The site on this yippee-like protein, from the walnut family (Juglandaceae), posed a mixed chemical problem: hydrophobic side chains lay beside a pair of aspartates, and nearby loops exposed backbone groups able to form hydrogen bonds. A binder had to cover nonpolar surface without stranding polar groups. The binder here was a nanobody, and the target sequence may represent only one domain of the protein. All structures and binding effects below, however plausible, were computed and not measured.

Target sequence: MGRLYLIEYDQTPDKRFYLCRSCQTHIASAQDFLSSTLVNIFFEKVVNVVIDDPVHYWRDLKDRTVANVLCIKCNILLGRKYVEVEEPTLEIREGTIRMEQKKLLFWNGKVLVDELPIPQSEAFV

Starting nanobody: QVQLVESGGGLVQAGGSLRLSCAASGSIANANLTGWYRQAPGKQRELVAAILKSGTIVYADSVKGRFTLSRDNAKNTVYLQMNSLKPEDTAVYYCNVLRGSQYWGQGTQVTVSS

Predicted starting complex, target first:
């Protein structure tokens, strides 16, 4: 059985990534950013998390199944992964992850910041 | 509902070894995470080692090469073999199982003297 360790992104001026606010475990590369609102942020892929059992629920008359996403290092709830989605969109579809912006920090190439970038892909162009 | 009972903690000199055991009252084979966390006084609880549902084992960098996690599904028991112990390994070690909910043991003290 091979051993694995937590994934670490390079904390260098040319890199951008998100971290758990509580323990600073690396969570997502900016390359996996999909979209954001004032409250939420959506990713194609995240790292260093554990995914719990899926739970069925209704939202806006649409059937969805989601699973809690926890930081593997400190166990805080970071967000939810979409497992099944009726009428999917780019950001709300099987495999994408929604997190609360307030649960994250961001490496902007110079310092860690707790106010995430302005919504839209231009922040990462 | 899963109950977890840890054993194997104690006092040991630096460089020594301990083996922790965590016996579960029910099956742990389907758990999304089974493993060990630790907490030293005044510090945040942190991952030591965990087996994920895929069978992948993840270790904290701080225990690199010194600790080995294993699981016996027939006995519903997970083990942590701790070698080359250092004073900074001193903490309460908690067994953790994630299966629909988080289940925690009450913890076992490990104290490593210099």
């Amino acid at each position: 059985m091979g051993r694995l360790y937590l994934i670490e992104y390079d904390q260098t001026p040319d890199k951008r990534f998100y971290l758990c606010r509580s323990c600073q475990t690396h969570i997502a590369s900016a390359q996996d950013f999909l979209s954001s609102t004032l409250v939420n942020i959506f990713f194609e892929k995240v790292v260093n998390v554990v995914i719990d059992d899926p739970v069925h629920y209704w939202r806006d008359l649409k059937d969805r199944t989601v699973a809690n996403v926890l930081c593997i290092k400190c166990n805080i709830l970071l967000g939810r992964k979409y497992v099944e989605v009726e009428e999917p969109t780019l950001e709300i579809r099987e495999g994408t992850i929604r997190m609360e912006q307030k649960k994250l920090l961001f490496w902007n190439g110079k310092v860690l910041v707790d106010e995430l970038p302005i919504p839209q892909s231009e922040a990462f162009v | 509902q899963v109950q977890l009972v840890e054993s194997g903690g104690g006092l040991v000199q630096a460089g020594g070894s301990l083996r922790l055991s965590c016996a579960a009252s029910g099956s742990i084979a389907n758990a999304n995470l089974t493993g060990w966390y630790r907490q030293a006084p005044g510090k945040q609880r942190e991952l030591v080692a965990a087996i994920l549902k895929s069978g992948t084992i993840v270790y904290a960098d701080s225990v690199k090469g010194r600790f080995t996690l294993s699981r016996d599904n027939a006995k519903n028991t997970v083990y942590l073999q701790m070698n080359s112990l250092k004073p900074e390994d001193t903490a309460v070690y908690y067994c953790n199982v994630l299966r629909g909910s988080q289940y925690w043991g009450q913890g076992t003290q490990v104290t490593v003297s210099s």

Numbering ran sequentially along each chain and followed no antibody scheme. In the starting model, the nanobody's CDR1 and CDR3 loops met the target's strand residue Val50 and loop residues Asp52 and Asp53. CDR2 lay along the target's Arg3, Leu4 and Tyr5, while framework residues reached Ser22 and the loop from Ile72 to Asn75. At each step, a script made a pair of edits to the running best, initially the starting nanobody, and the variant was compared with it. Edited positions always belong to the nanobody.

Step 1 changed lysine 53 to arginine in CDR2 and glycine 100 to arginine in CDR3. Lys53 had only grazed the target's Asp53, whereas the backbone of Gly100 had hydrogen-bonded to both Asp52 and Asp53. The modelled interface deteriorated sharply, and no binding mode could be assigned with confidence. Arginine might seem a natural partner for aspartates, but a side chain at position 100 may have disturbed the backbone's close approach.

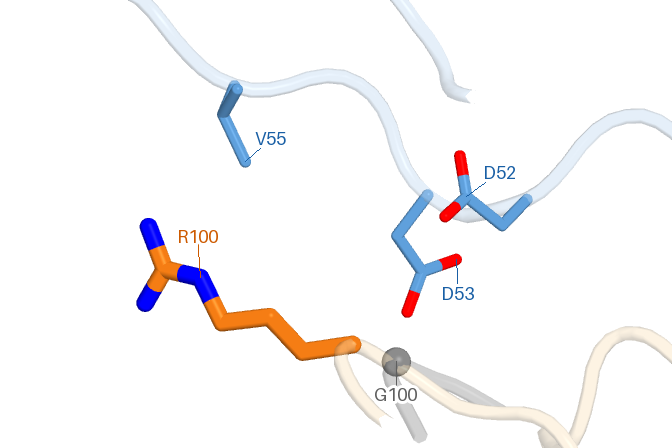
Glycine 100 to arginine near the target's Asp52, Asp53 and Val55, with the old residue in gray, the new side chain in orange and target residues in blue. Each close-up shows one of several predicted models, with close polar atoms joined by dashes; the text follows the consensus of the predictions, so the two can differ.

Step 2, again on the starting nanobody, took leucine 98 to arginine and arginine 99 to isoleucine, both in CDR3. Leu98 had rested against the target's Val50 and Asp52, and Arg99 had brushed the aspartate pair. By the score, the variant was far inferior. Its placement was uncertain, but moving the positive charge along the loop plausibly spoiled a nonpolar contact with Val50.

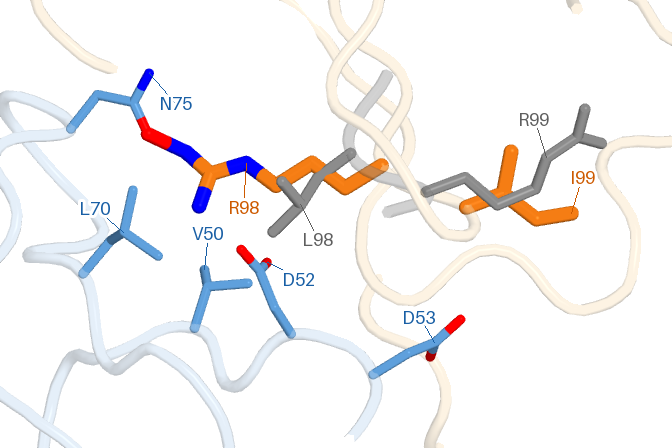
Leucine 98 to arginine and arginine 99 to isoleucine, with the target's Val50, Asp52, Asp53 and Leu70.

Step 3 combined leucine 98 to arginine with arginine 99 to lysine, replacing the same Val50 contact while keeping a positive charge beside the aspartates. A large deterioration followed, again without a dependable model of the complex. Since conserving the charge at position 99 brought no rescue, suspicion fell on the edit at 98.

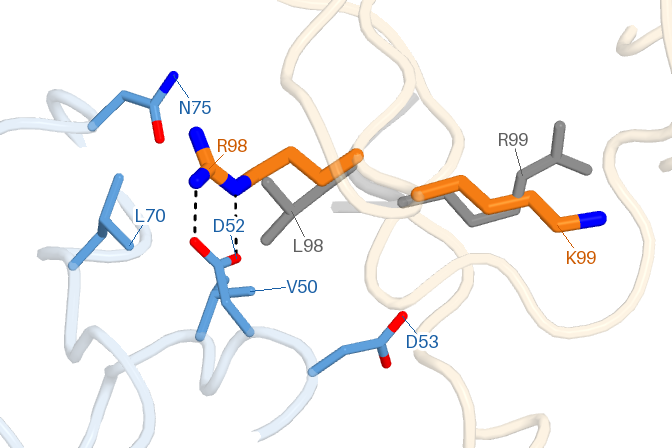
Leucine 98 to arginine and arginine 99 to lysine, beside the target's Val50, Asp52, Asp53 and Leu70.

In step 4, the edits were leucine 98 to phenylalanine, at the contact with the target's Val50 and Asp52, and serine 101 to glutamine, at a CDR3 position that had scarcely reached Asp52. The modelled interface was much inferior, and the nanobody's position was unresolved. Phenylalanine preserved hydrophobicity, so if it was responsible, its broad, rigid ring probably fitted less well than leucine.

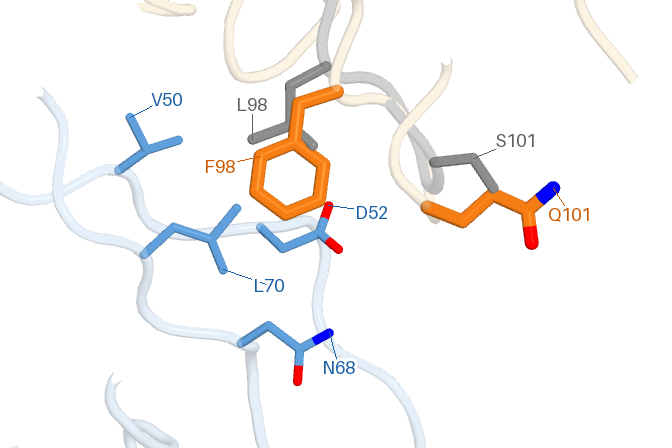
Leucine 98 to phenylalanine and serine 101 to glutamine, with the target's Val50, Asp52, Asn68 and Leu70.

Step 5 paired arginine 99 to glutamine with glycine 100 to arginine. Arg99 had lain at the fringe of the target's Asp52 and Asp53, to which Gly100 was bonded through its backbone. The interface deteriorated greatly in the model, leaving no trustworthy arrangement. Glycine can adopt backbone angles that strain other residues, and this loop may have needed that freedom.

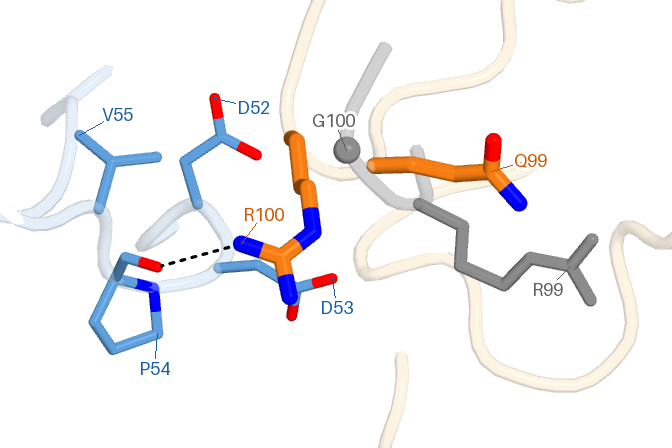
Arginine 99 to glutamine and glycine 100 to arginine, near the target's Asp52, Asp53, Pro54 and Val55.

Step 6 introduced asparagine 32 to serine in CDR1, together with leucine 98 to phenylalanine. Asn32 had leaned on the target's Asp52 and hydrogen-bonded to Asp53, near Leu98's contact with Val50. The score placed this variant far below the running best, and no reliable complex emerged. Serine may have been too short to keep the hydrogen bond, although the phenylalanine was equally suspect.

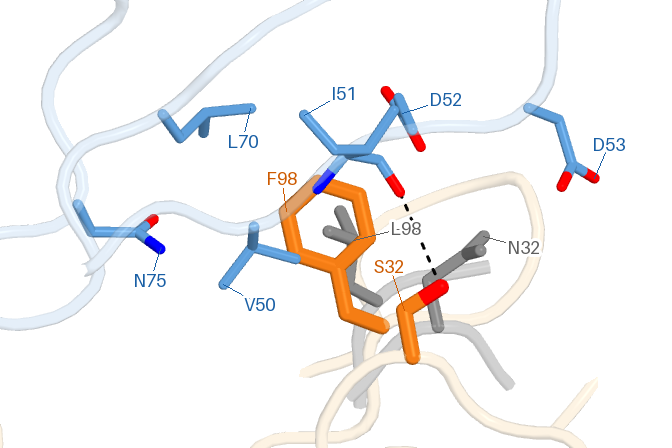
Asparagine 32 to serine and leucine 98 to phenylalanine, with the target's Val50, Ile51, Asp52 and Asp53.

Step 7 changed glycine 100 to tyrosine and serine 101 to tryptophan, replacing the backbone partner of the target's aspartates and a neighbour that had hardly touched Asp52. The modelled interface deteriorated severely, and the docking became uncertain. Adjacent aromatic rings probably crowded a turn that had approached the carboxylates with very little bulk.

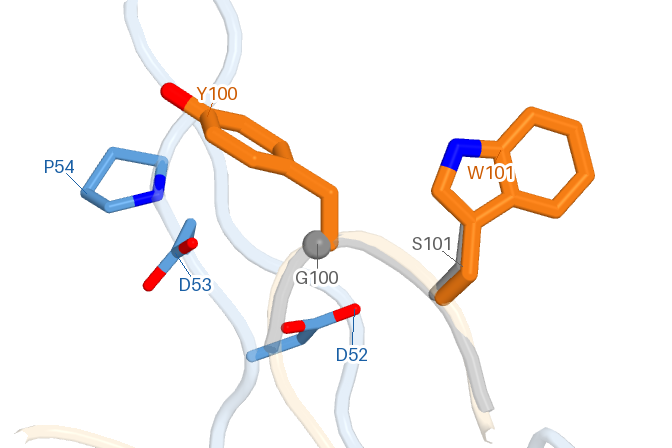
Glycine 100 to tyrosine and serine 101 to tryptophan, laid onto the earlier design's pose by the target's Asp52, Asp53 and Pro54.

Step 8 tested leucine 98 to arginine with arginine 99 to histidine, altering the packing against the target's Val50 and the faint contact with its aspartates. This variant was far inferior by the score and had no convincing orientation. Arginine at 98 had now fared alike beside isoleucine, lysine and histidine, which suggested a common cause without isolating it.

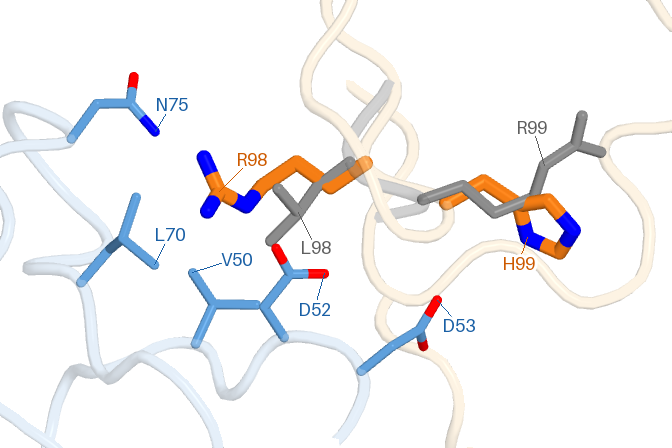
Leucine 98 to arginine and arginine 99 to histidine, laid onto the earlier design's pose by the target's Val50, Asp52, Asp53 and Leu70.

Step 9 joined valine 58 to tryptophan in CDR2 with arginine 99 to asparagine. Val58 had sat against the target's Ile72, while Arg99 had only skirted the aspartates. The modelled interface suffered a large deterioration, and new contacts could not be read reliably. The indole may have overfilled the space beside Ile72, though losing a charge near the acidic loop could also have mattered.

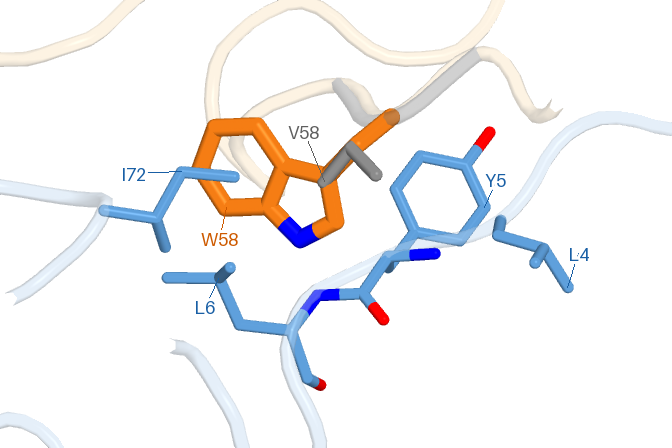
Valine 58 to tryptophan, laid onto the earlier design's pose among the target's Leu4, Tyr5, Leu6 and Ile72.

Step 10 made the edits leucine 33 to phenylalanine, in CDR1, and leucine 98 to lysine. Both leucines had touched the target's Val50, with Leu33 also reaching Ile72 and Leu98 reaching Asp52. The result was greatly inferior by the score, with no settled binding geometry. Adding bulk on one side of Val50 and charge on the other probably disrupted a shared hydrophobic cluster.

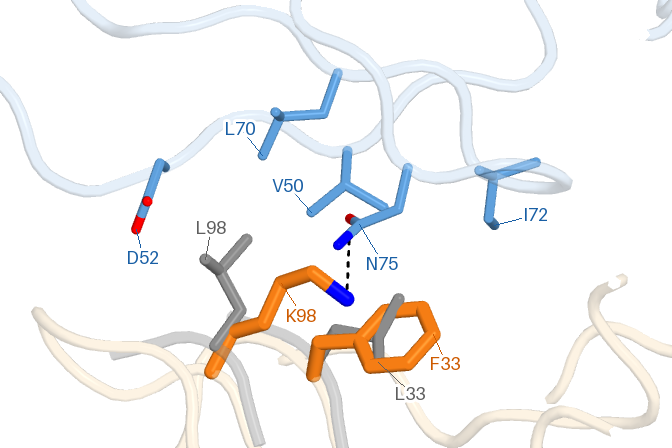
Leucine 33 to phenylalanine and leucine 98 to lysine, around the target's Val50, Asp52, Leu70 and Ile72.

Step 11 combined glycine 55 to glutamate in CDR2 with leucine 98 to arginine. Gly55 had made no consistent contact with the target, unlike Leu98 on Val50 and Asp52. The modelled interface deteriorated steeply, and the complex was poorly defined. The arginine was the likelier cause, although replacing a glycine can reshape a loop even away from the interface.

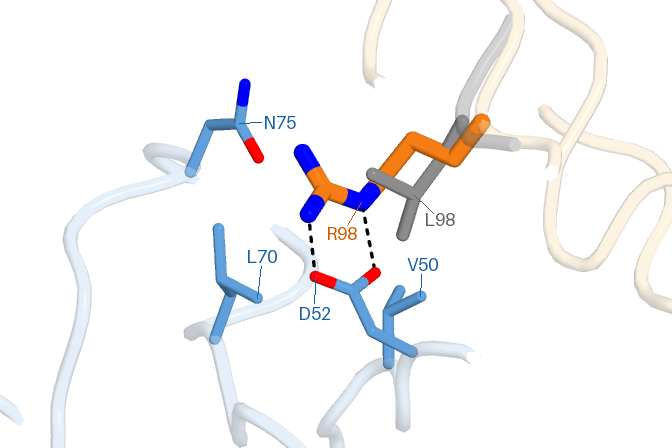
Leucine 98 to arginine, with the target's Val50, Asp52, Leu70 and Asn75.

Step 12 changed isoleucine 57 to methionine in CDR2 and asparagine 96 to leucine at the base of CDR3. Ile57 had formed a backbone-to-backbone hydrogen bond with the target's Leu4, and Asn96 had just reached Asn75. The modelled interface improved, and this variant became the running best. Met57 kept the backbone bond and Leu96 remained marginal, but the nanobody's Gln102 gained a hydrogen bond to the backbone of the target's Asn75. A small adjustment of CDR3 may have been responsible, though neither edit could be credited separately.

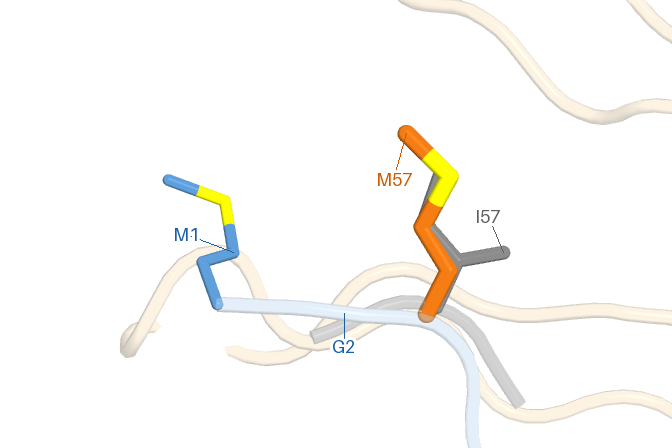
Isoleucine 57 to methionine, near the target's Met1 and Gly2.

Step 13, on the design carrying Met57 and Leu96, took asparagine 32 to isoleucine and methionine 57 to leucine. In that design, Asn32 had lain against the target's Ile51 and Asp52 and hydrogen-bonded to both aspartates, while Met57 had paired with the Leu4 backbone. The variant was far inferior by the score, and its placement was unreliable. Isoleucine cannot donate side-chain hydrogen bonds, making it a more probable cause than the conservative edit at 57.

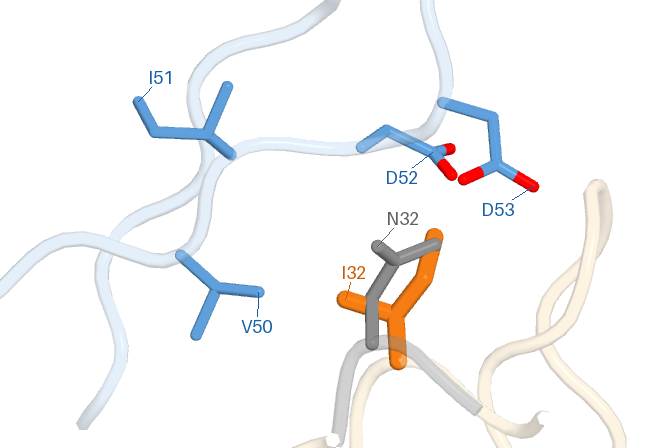
Asparagine 32 to isoleucine, with the target's Val50, Ile51, Asp52 and Asp53.

Step 14 paired leucine 52 to glutamine in CDR2 with leucine 98 to lysine. Leu52 had lightly touched the target's Val50 and Ile72, and Leu98 had packed against Val50 and Asp52. A pronounced deterioration of the modelled interface ensued, with no credible docking. Both edits made the surroundings of Val50 more polar, a cost that nearness to Asp52 apparently did not offset.

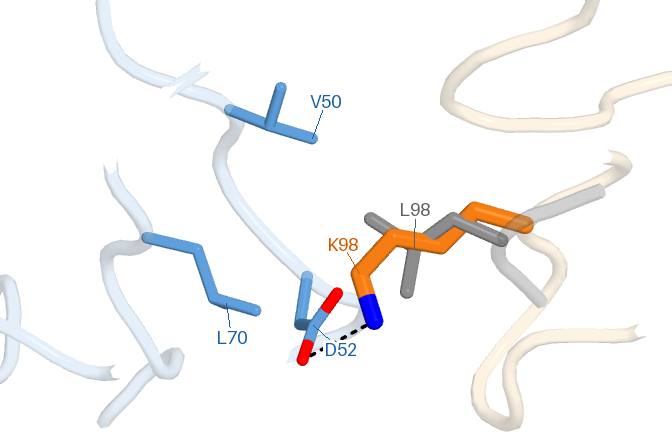
Leucine 98 to lysine, beside the target's Val50, Asp52 and Leu70.

In step 15, leucine 98 to proline and glycine 100 to lysine replaced CDR3's contact with the target's Val50 and its backbone link to the aspartates. The score rated the variant much inferior, and the binding mode was left in doubt. Proline restricts the backbone and lysine lacks glycine's conformational range, so either could have distorted the loop.

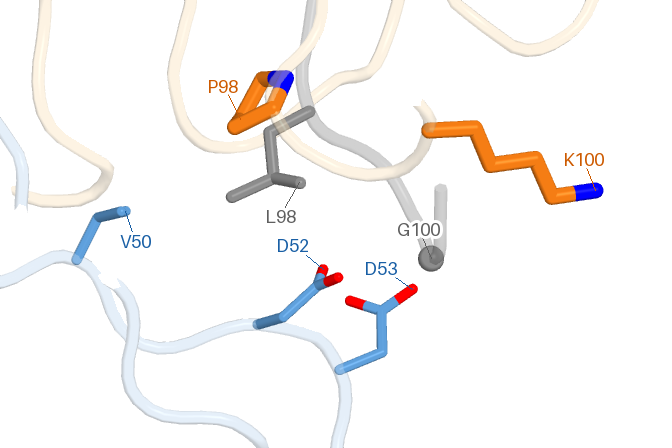
Leucine 98 to proline and glycine 100 to lysine, laid onto the earlier design's pose by the target's Val50, Asp52 and Asp53.

Step 16 introduced asparagine 32 to histidine and arginine 99 to lysine. Asn32 had hydrogen-bonded to the target's Asp52 and Asp53, which Arg99 had merely grazed. The modelled interface deteriorated heavily, and no orientation was well supported. Histidine can donate hydrogen bonds, but its ring may not have reproduced the geometry of the smaller amide.

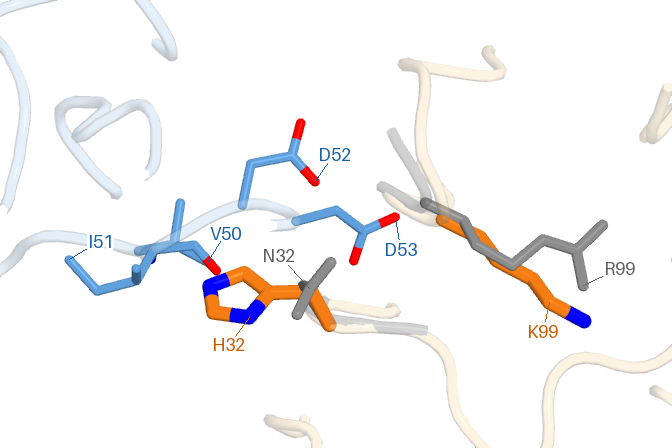
Asparagine 32 to histidine and arginine 99 to lysine, laid onto the earlier design's pose by the target's Val50, Ile51, Asp52 and Asp53.

Step 17 changed asparagine 32 to valine and glycine 100 to arginine, editing both residues that had hydrogen-bonded to the target's aspartate pair. The variant proved far inferior by the score and yielded no dependable complex. The carboxylates had probably lost well-placed partners that a long, flexible arginine could not replace.

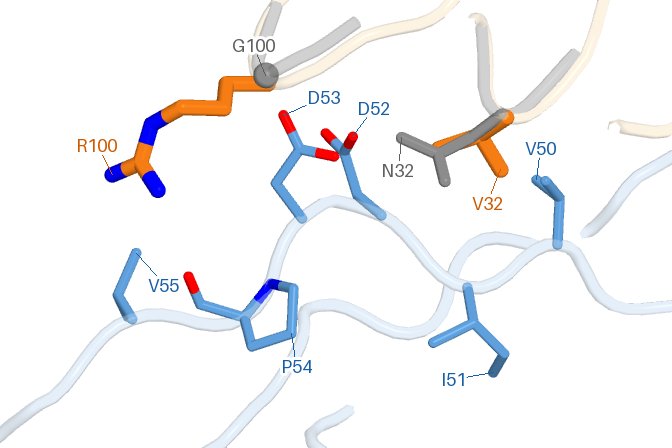
Asparagine 32 to valine and glycine 100 to arginine, laid onto the earlier design's pose along the target's Val50 to Val55.

Step 18 combined tyrosine 59 to phenylalanine in CDR2 with serine 101 to arginine. Tyr59 had rested on the target's Arg3 and Tyr5 and bonded to the Leu4 backbone, while Ser101 had been peripheral to Asp52. The modelled interface was superior, and both edits joined Met57 and Leu96 in the running best. Phe59 kept the backbone bond and the Tyr5 contact but no longer packed against Arg3, and the framework's Glu46 gained a contact with the target's Lys73. Arg101 still only brushed Asp52. Its charge may have complemented the acidic loop at a distance, but the contacts did not clearly explain the gain.

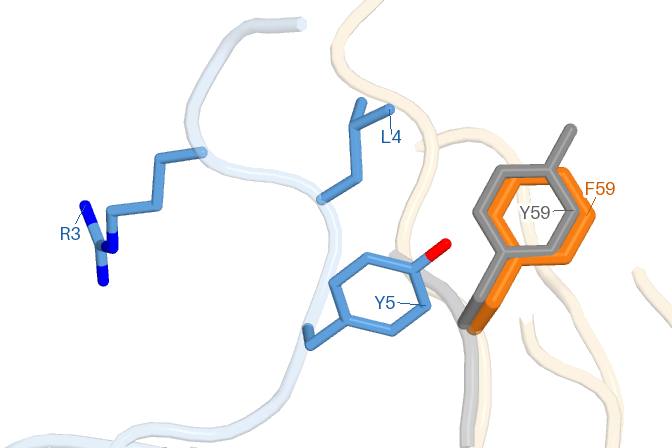
Tyrosine 59 to phenylalanine, with the target's Arg3, Leu4 and Tyr5.

Step 19 applied phenylalanine 59 to tryptophan and arginine 99 to phenylalanine to that design. Phe59 had engaged the target's Leu4 backbone and Tyr5, and Arg99 had remained at the edge of the aspartates. The modelled interface deteriorated greatly. Trp59 lost both interactions and only skimmed Arg3 and Leu4, while Phe99 stayed marginal. Elsewhere, the nanobody's Leu47 stopped packing against the target's Lys73, and Gly100 lost its bond to Asp53. The larger ring at 59 may have displaced the backbone pairing, although the edit at 99 could have contributed.

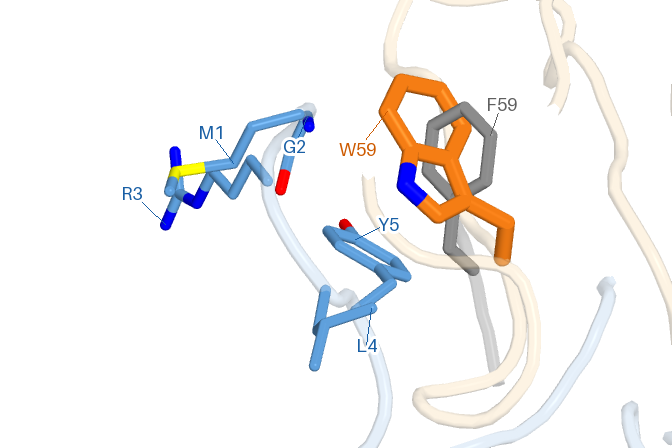
Phenylalanine 59 to tryptophan, beside the target's Met1, Gly2, Arg3, Leu4 and Tyr5.

The best design overall was that of step 18, carrying isoleucine 57 to methionine, tyrosine 59 to phenylalanine, asparagine 96 to leucine and serine 101 to arginine. It was far superior to the starting nanobody by the score, although its predicted interface was only moderately confident.

Final nanobody: QVQLVESGGGLVQAGGSLRLSCAASGSIANANLTGWYRQAPGKQRELVAAILKSGTMVFADSVKGRFTLSRDNAKNTVYLQMNSLKPEDTAVYYCLVLRGRQYWGQGTQVTVSS

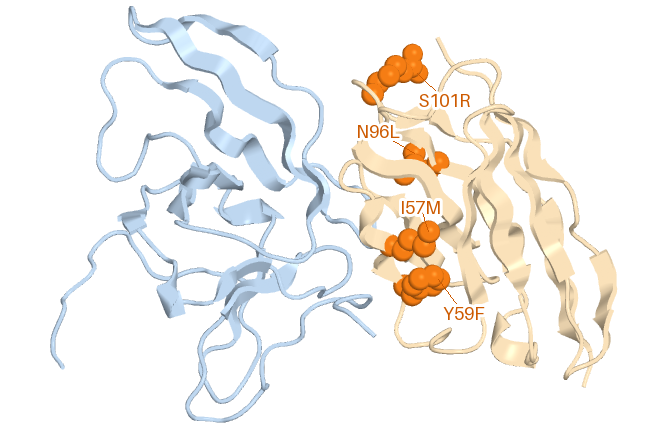
The whole final complex, with the target in pale blue, the nanobody in pale orange and side chains that differ from the start as orange spheres.

Because edits always came in pairs, the preferences at individual positions remained inferences. At the target's Asp52 and Asp53, the predictions favored compact hydrogen-bonding partners, namely the amide of Asn32 and the backbone of Gly100. Over its Val50, Leu70 and Ile72, they favored moderately sized aliphatic side chains, supplied by Leu33, Val58 and Leu98. At position 59, they favored a single aromatic ring against the target's Tyr5, with the backbone paired to Leu4. The nanobody's Tyr37, Glu46, Leu47, Gln102 and Trp104 held the target's Ile72 to Asn75 loop, and Gln44 bonded to Ser22, though none of these was edited.

The predictions disfavored variants with charge, an aromatic ring or proline at 98, any tested replacement of Asn32 or Gly100, or larger rings at 33, 58 and 59. Every variant lacking Arg99 also fared poorly, though each carried another suspect edit. Added positive charge was accommodated at the peripheral position 101. Overall, the predictions favored preserving the close-fitting core and editing its margins.